# Nanobody mutations against a Bacilli DDE-type integrase/transposase/recombinase

Target, a DDE-type integrase/transposase/recombinase from Bacilli: KKFKPGYSLSDHINRKNLIQTEPTKKNKVWSTDITYIPTQQGRDYLSTIMDRYTKKVIAWDLGKRMTVELVQKTLNKAIKSQDYPEAVILHSDQGSQYTSLEYEELLKYYGMTHSFSR

Starting nanobody, numbered sequentially along the chain: QVQLQESGGGLVQAGDSLRLSCTTSGSTFSRLDIGWFRQAPGEEREFGASIGRYGLEYYADSVKGRFTISRDNAKNTVYLQMNSLKAEDTAVYYCAAGTRYRVRSESRYQYWGQGTQVTVSS

This is the structural model for those sequences.
Amino acid sequence: KKFKPGYSLSDHINRKNLIQTEPTKKNKVWSTDITYIPTQQGRDYLSTIMDRYTKKVIAWDLGKRMTVELVQKTLNKAIKSQDYPEAVILHSDQGSQYTSLEYEELLKYYGMTHSFSR
Amino acid sequence: QVQLQESGGGLVQAGDSLRLSCTTSGSTFSRLDIGWFRQAPGEEREFGASIGRYGLEYYADSVKGRFTISRDNAKNTVYLQMNSLKAEDTAVYYCAAGTRYRVRSESRYQYWGQGTQVTVSS
Repeated sequence: KKFKPGYSLSDHINRKNLIQTEPTKKNKVWSTDITYIPTQQGRDYLSTIMDRYTKKVIAWDLGKRMTVELVQKTLNKAIKSQDYPEAVILHSDQGSQYTSLEYEELLKYYGMTHSFSR
Repeated sequence: QVQLQESGGGLVQAGDSLRLSCTTSGSTFSRLDIGWFRQAPGEEREFGASIGRYGLEYYADSVKGRFTISRDNAKNTVYLQMNSLKAEDTAVYYCAAGTRYRVRSESRYQYWGQGTQVTVSS
């Protein structure tokens, strides 16, 4: 029986939690998440980015679906709202919107490092 | 290779507006971040504004609120709208292209235009 080593497994090996200790100043580690907002017409999705030092939500956006575009828009808002910081660690779960090539390319463009919960 | 051409410079009075253009050729415009720098006589070249390939804008404090940068991908052109011009804005304005969204240092830009003169009289 034929085995294809390294195919899906190697795609997931580099997704680590990089947060060893809590940050000691703002704009070092940001967390991002999507939460569900009940509405009369169903459910909206609230994408947020929070600074782990200040505990302040520094950007948010609403969408009808959990898309890569929604989380990219939220990230762009956070970058601008914090006056274009460098070397920020972004912490997220492993949802498909966060593991997409499009989102990873945006993080690399901003010089950000991606940390993943498990 | 990327070629950059500035246009739109000239002589204006304080308080006037002017729009500079930076047109690119030779490479895919959508992959470039564009910055505007300026150099007054006897001074070092300084950063003015930049716009990244994803559309995020960045401004030096000295021009924030007065200058607006924008891009038109259909025309491979970046514009710098300069409002409420002051004598201190007199300089040769250079556009530059690179691959990083936030670069104040001119060493991060690989391609440069020849510059366009902006003169603001009192």

Every structure and outcome here is computed, so the verdicts reflect predicted interface quality and not measured affinity.

## Y58I/Y101V

In the starting nanobody, Tyr58 of CDR2 rests against target Tyr84, and Tyr101 of CDR3 contacts target Tyr84, Tyr109 and Tyr110. Both become branched aliphatic residues.

The mutant scores below the starting design and has no reliably modelled binding mode. Losing aromatic surface against the target's tyrosines may be the cause, but the two mutations cannot be judged separately.

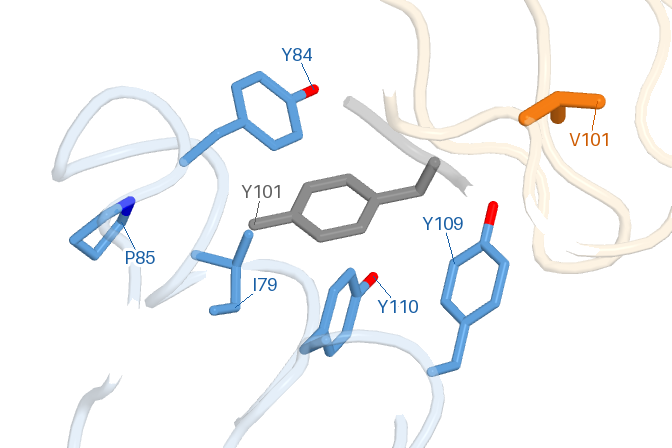
Y101V near target Ile79, Tyr84, Pro85, Tyr109 and Tyr110, with the old side chain in gray, the new one in orange and target residues in blue. Throughout, dashed lines are the polar contacts of just the one model drawn; the text counts only contacts that most of the models share.

## R53I/E57L/Y58L

All three positions lie in CDR2. Arg53 leans on target Tyr109, Glu57 makes a backbone hydrogen bond with target Tyr84, and Tyr58 touches that same tyrosine.

This combination underperforms the starting design in silico. Its placement on the target is uncertain, so no new contacts can be trusted. Exchanging two charges and a ring for aliphatic groups may disturb the loop, though no single mutation can be blamed.

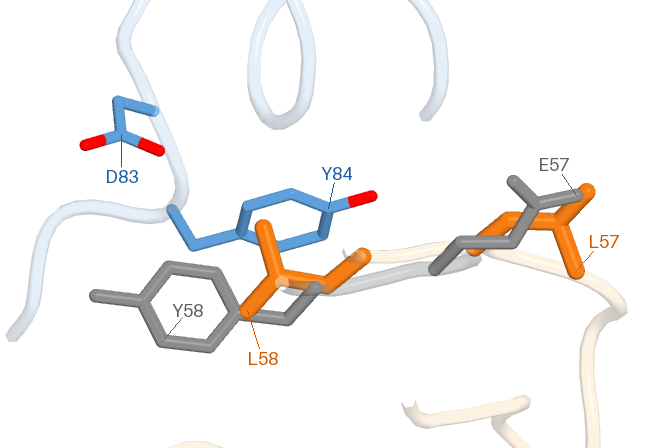
Y58L and E57L beside target Asp83 and Tyr84.

## E57F

Here only Glu57 changes, the CDR2 residue whose backbone hydrogen-bonds to target Tyr84.

Phenylalanine scores below the original glutamate, and the complex is no longer predicted with confidence. It could in principle make the same backbone bond, so the contacts leave the result unexplained. The loop may need the acid or may accommodate a ring poorly.

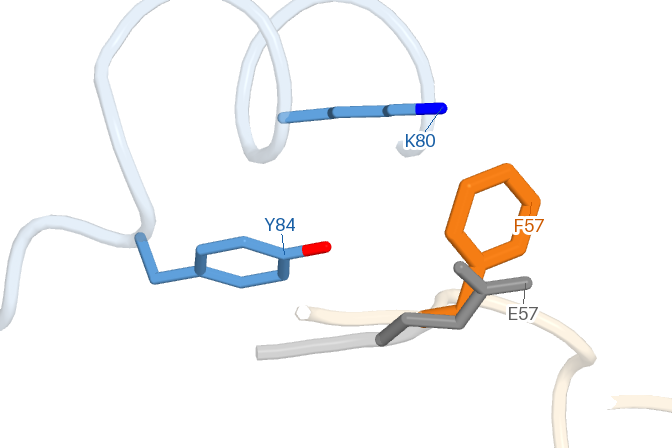
E57F with target Lys80 and Tyr84.

## D33F/R100F/Y101W

Asp33 in CDR1 both touches and hydrogen-bonds to target Tyr109. In CDR3, Arg100 only grazes that residue, while Tyr101 meets target Tyr84, Tyr109 and Tyr110.

The mutant underperforms the starting design in silico, with no dependable binding geometry. Phenylalanine cannot replace the aspartate's hydrogen bond, and the added rings may crowd the site. Either effect could contribute.

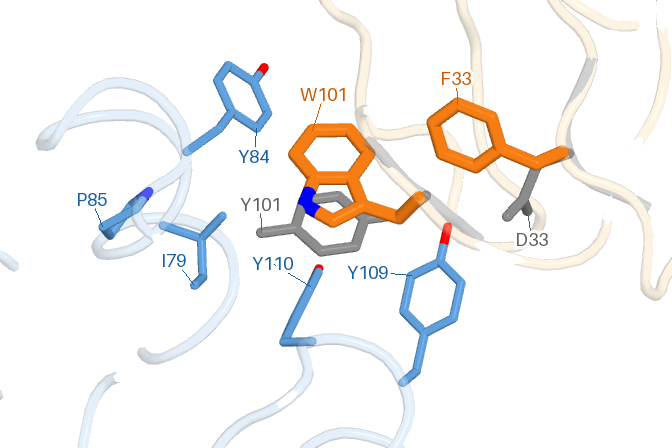
Y101W and D33F, laid onto the earlier design's pose, with target Ile79, Tyr84, Pro85, Tyr109 and Tyr110.

## Y54H/Y101F

Tyr54 in CDR2 lies against the helical target residues Leu106 and Tyr109, and Tyr101 in CDR3 against target Tyr84, Tyr109 and Tyr110. Both replacements keep a ring but lack the hydroxyl.

The pair scores below the starting design, which remains the best design so far. No trustworthy arrangement of the complex emerges. Aromatic character alone seems insufficient for at least one of these positions.

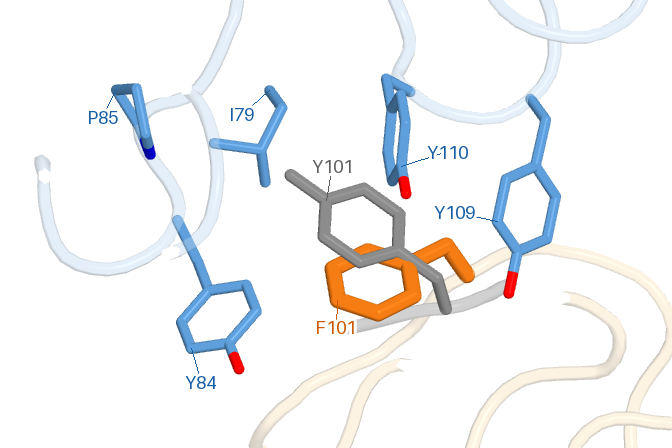
Y101F among target Ile79, Tyr84, Pro85, Tyr109 and Tyr110.

## R102G/S105R

In CDR3, Arg102 lies against target Tyr84, hydrogen-bonds to its backbone and forms a salt bridge with target Glu86. Ser105 has no consistent contact with the target.

This mutant outperforms the starting design in silico and becomes the best design so far. Gly102 makes no lasting contact, and Arg105 only brushes Glu86. Elsewhere in the nanobody, Val103 now meets Tyr84 and Arg108 pairs with Glu86, while Leu56 loses touch with target Tyr110. Glycine's flexibility may let CDR3 rearrange so that neighbors take over Arg102's roles, but neither mutation is tested alone.

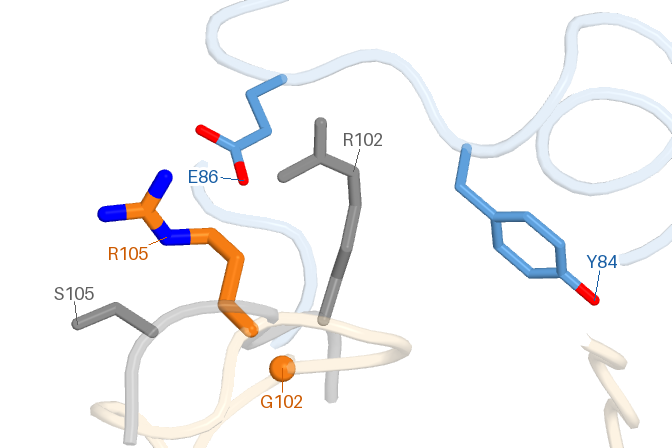
R102G and S105R near target Tyr84 and Glu86.

## Y54N/V103Y

Tyr54 in CDR2 covers target Leu106 and Tyr109, and Val103 in CDR3 sits against target Tyr84. The first becomes smaller and more polar, the second larger.

The result scores far below the best design so far, and its docking is unreliable. Asparagine offers little nonpolar surface to the helix, and tyrosine may be too bulky at position 103. Their separate effects are unknown.

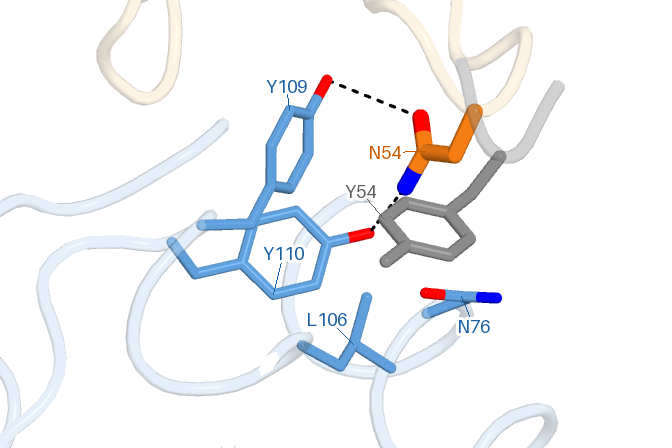
Y54N with target Asn76, Leu106, Tyr109 and Tyr110.

## D33Q/L56H

Asp33 in CDR1 touches and hydrogen-bonds to target Tyr109. Leu56 in CDR2 contacts target Asn76, Ile79 and Lys80 on a helix, along with Tyr84 in a loop.

In silico, the mutant underperforms the best design so far by a wide margin and finds no convincing position on the target. The longer, neutral glutamine may miss the hydrogen bond, or polar histidine may fit leucine's niche poorly.

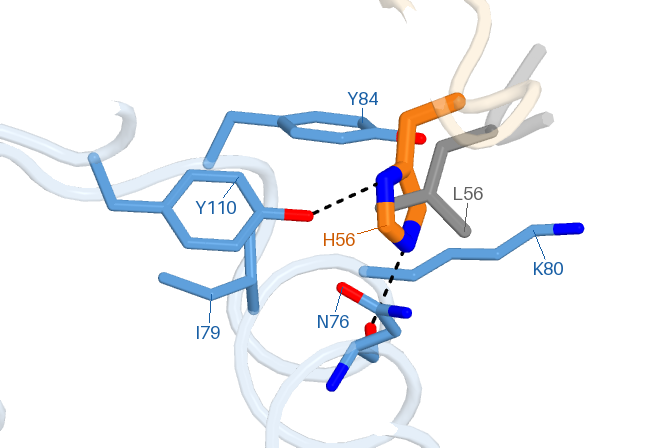
L56H beside target Asn76, Ile79, Lys80, Tyr84 and Tyr110.

## Y58A

Tyr58, the CDR2 residue resting on target Tyr84, is cut back to a methyl side chain.

Alanine scores above the best design so far and is carried forward with R102G/S105R. Ala58 still touches Tyr84, so the ring is unnecessary for that contact. A small residue may let the loop settle more comfortably. The earlier isoleucine and leucine came with other mutations and do not test this idea cleanly.

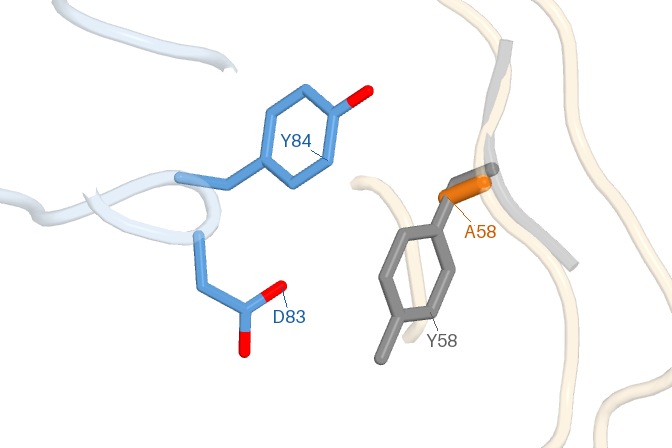
Y58A next to target Asp83 and Tyr84.

## V103P

Val103 in CDR3 contacts target Tyr84 and directly follows the introduced Gly102.

With proline here, the nanobody outperforms the best design so far in silico and replaces it. Pro103 keeps the contact with Tyr84. Proline rings often sit well against aromatic faces, and the restricted backbone may also hold CDR3 in a suitable shape.

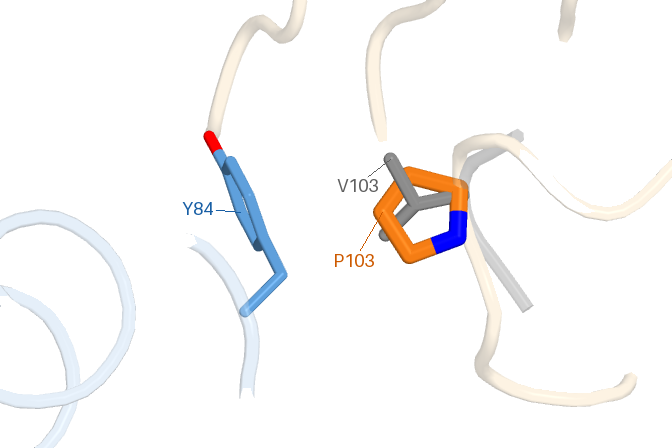
V103P against target Tyr84.

## Y54F

This mutation removes just the hydroxyl from Tyr54, the CDR2 residue lying on target Leu106 and Tyr109.

It scores far below the best design so far. Phe54 touches the same target residues, so the contacts do not account for the drop. The hydroxyl appears to matter, although no hydrogen bond from it to the target is identified. Histidine and asparagine, tried in combinations, also lack tyrosine's pairing of a ring with a hydroxyl.

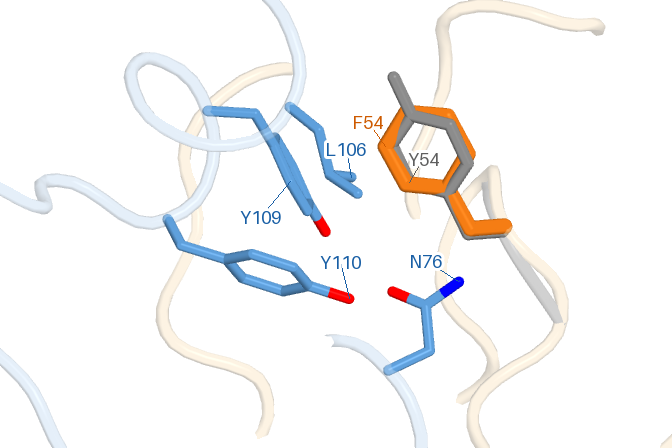
Y54F with target Asn76, Leu106, Tyr109 and Tyr110.

## Y101V

In the best design so far, Tyr101 of CDR3 contacts target Ile79, Tyr84, Glu86, Tyr109 and Tyr110. It also hydrogen-bonds to the backbone of target Tyr84 and Pro85.

Valine, now tried alone, underperforms tyrosine heavily in silico. Val101 still reaches the target's tyrosines but loses Ile79, Glu86 and the hydrogen bonds. Tyrosine probably suits this site because its ring fills the space between helices and loop while its hydroxyl can bond to backbone. Phenylalanine and tryptophan, both in earlier lower-scoring combinations, lack that hydroxyl too.

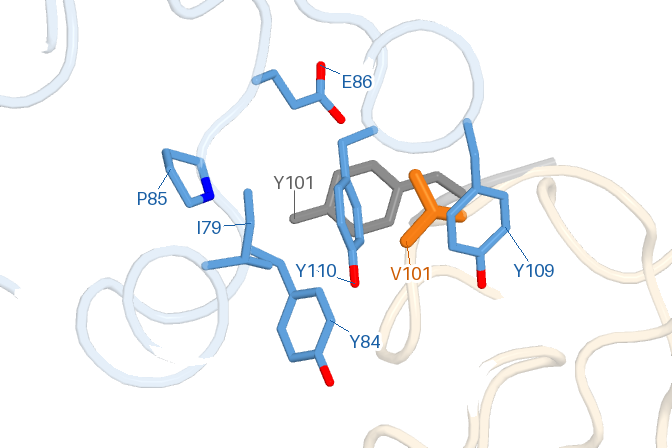
Y101V among target Ile79, Tyr84, Pro85, Glu86, Tyr109 and Tyr110.

## R53Y

Arg53 in CDR2 lies against target Tyr109. The mutation swaps its flexible, charged side chain for an aromatic one.

The mutant scores well below the best design so far. Tyr53 still contacts Tyr109, so the contacts alone offer no explanation. One possibility is that arginine's positive charge interacts favorably with the target ring, which neither tyrosine nor the earlier isoleucine could reproduce.

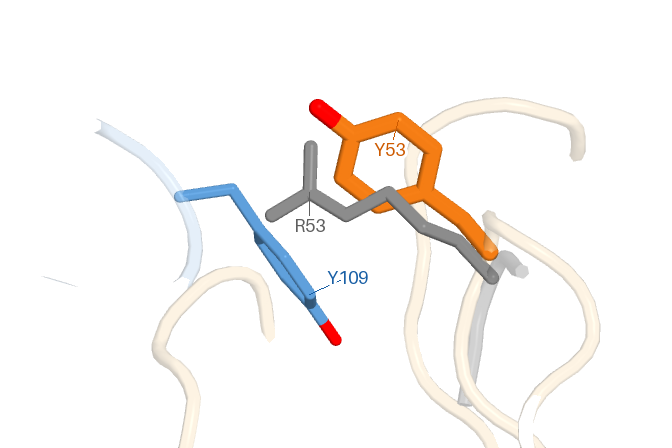
R53Y beside target Tyr109.

## R105L

Arg105 in CDR3 forms a salt bridge with target Glu86 in the best design so far.

Leucine at this position greatly underperforms arginine in silico. Leu105 makes only glancing contact with Glu86 and has no charge to pair with it. The lost salt bridge is the likely cost in this sequence background.

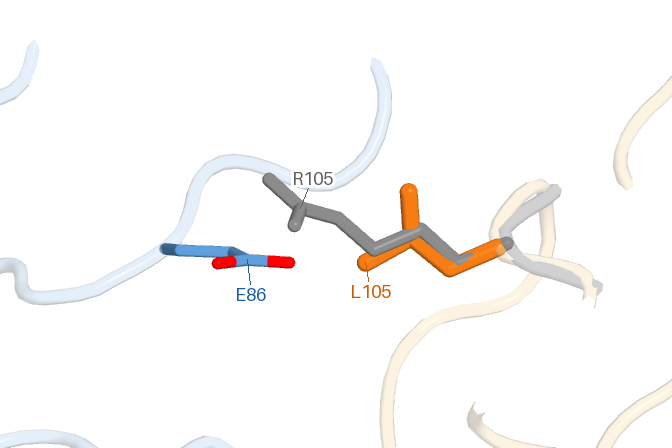
R105L near target Glu86.

## G52T/R105L/Q110D

The same R105L mutation, removing the salt bridge to target Glu86, is joined by two others. Gly52 in CDR2 just grazes target Tyr109, and the nanobody's Gln110 in CDR3 has no consistent target contact.

Together they score above the best design so far, and all three are kept. Thr52 and Leu105 only brush Tyr109 and Glu86, respectively, and Asp110 makes no lasting contact. Nanobody Tyr101 gains packing against target Pro85, while Leu56 loses target Ile79.

Since R105L alone scores far lower, G52T, Q110D or both must more than compensate in this combination. The direct contacts do not show how, though a change in loop shape is plausible. An outcome for one mutation need not carry over to a new background.

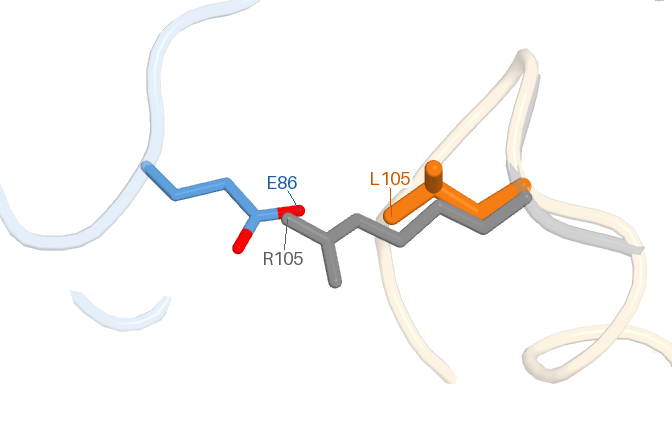
R105L, as part of the triple mutant, near target Glu86.

## T52F

The newly introduced Thr52 in CDR2 has only slight contact with target Tyr109.

Phenylalanine scores far below the best design so far. Phe52 reaches target Tyr84, while nanobody Leu56 gains target Lys80 and Tyr110 and loses Asn76. The large ring may push CDR2 out of an arrangement that glycine and threonine both allow, so the added contacts bring no net predicted benefit.

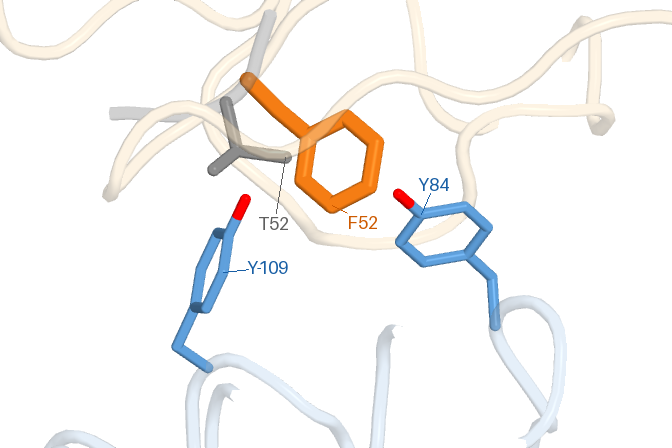
T52F with target Tyr84 and Tyr109.

## What the predictions favor for this target

The best design overall carries G52T/Y58A/R102G/V103P/R105L/Q110D. It scores far above the starting nanobody, and its interface is predicted with confidence.

Final sequence: QVQLQESGGGLVQAGDSLRLSCTTSGSTFSRLDIGWFRQAPGEEREFGASITRYGLEAYADSVKGRFTISRDNAKNTVYLQMNSLKAEDTAVYYCAAGTRYGPRLESRYDYWGQGTQVTVSS

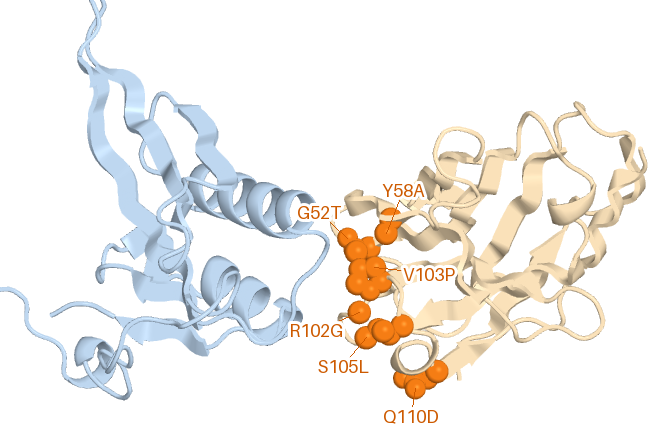
The whole final complex, with the target in pale blue, the nanobody in pale orange and side chains that differ from the start as orange spheres.

The modelled interface centers on target Tyr84 in a loop and Tyr109 on a helix. The predictions favor tyrosine at nanobody position 101, where it spans both and hydrogen-bonds to the loop backbone. Around Tyr109 they favor nanobody Tyr54, which also covers target Leu106, and Arg53. Asp33 supplies a hydrogen bond there, though it is only changed in combinations.

Against target Tyr84, compact side chains do well in silico: alanine at 58 and proline at 103, preceded by glycine at 102. Nanobody Glu57 maintains its backbone hydrogen bond, and Leu56, also never changed alone, contacts target Asn76 and Tyr84. The acidic loop residues are met by positive charge, with nanobody Arg104 pairing with Asp83 and Arg108 with Glu86. Arg105 proves dispensable only when its replacement comes with G52T/Q110D.

The predictions argue against phenylalanine at 52 or 57, tyrosine at 53, removing the hydroxyl at 54 and shrinking 101 to valine. Although the target surface is rich in tyrosine, every mutant that introduces a new aromatic side chain scores lower. The favored binder keeps Tyr54 and Tyr101 and supports them with compact neighbors and complementary charges.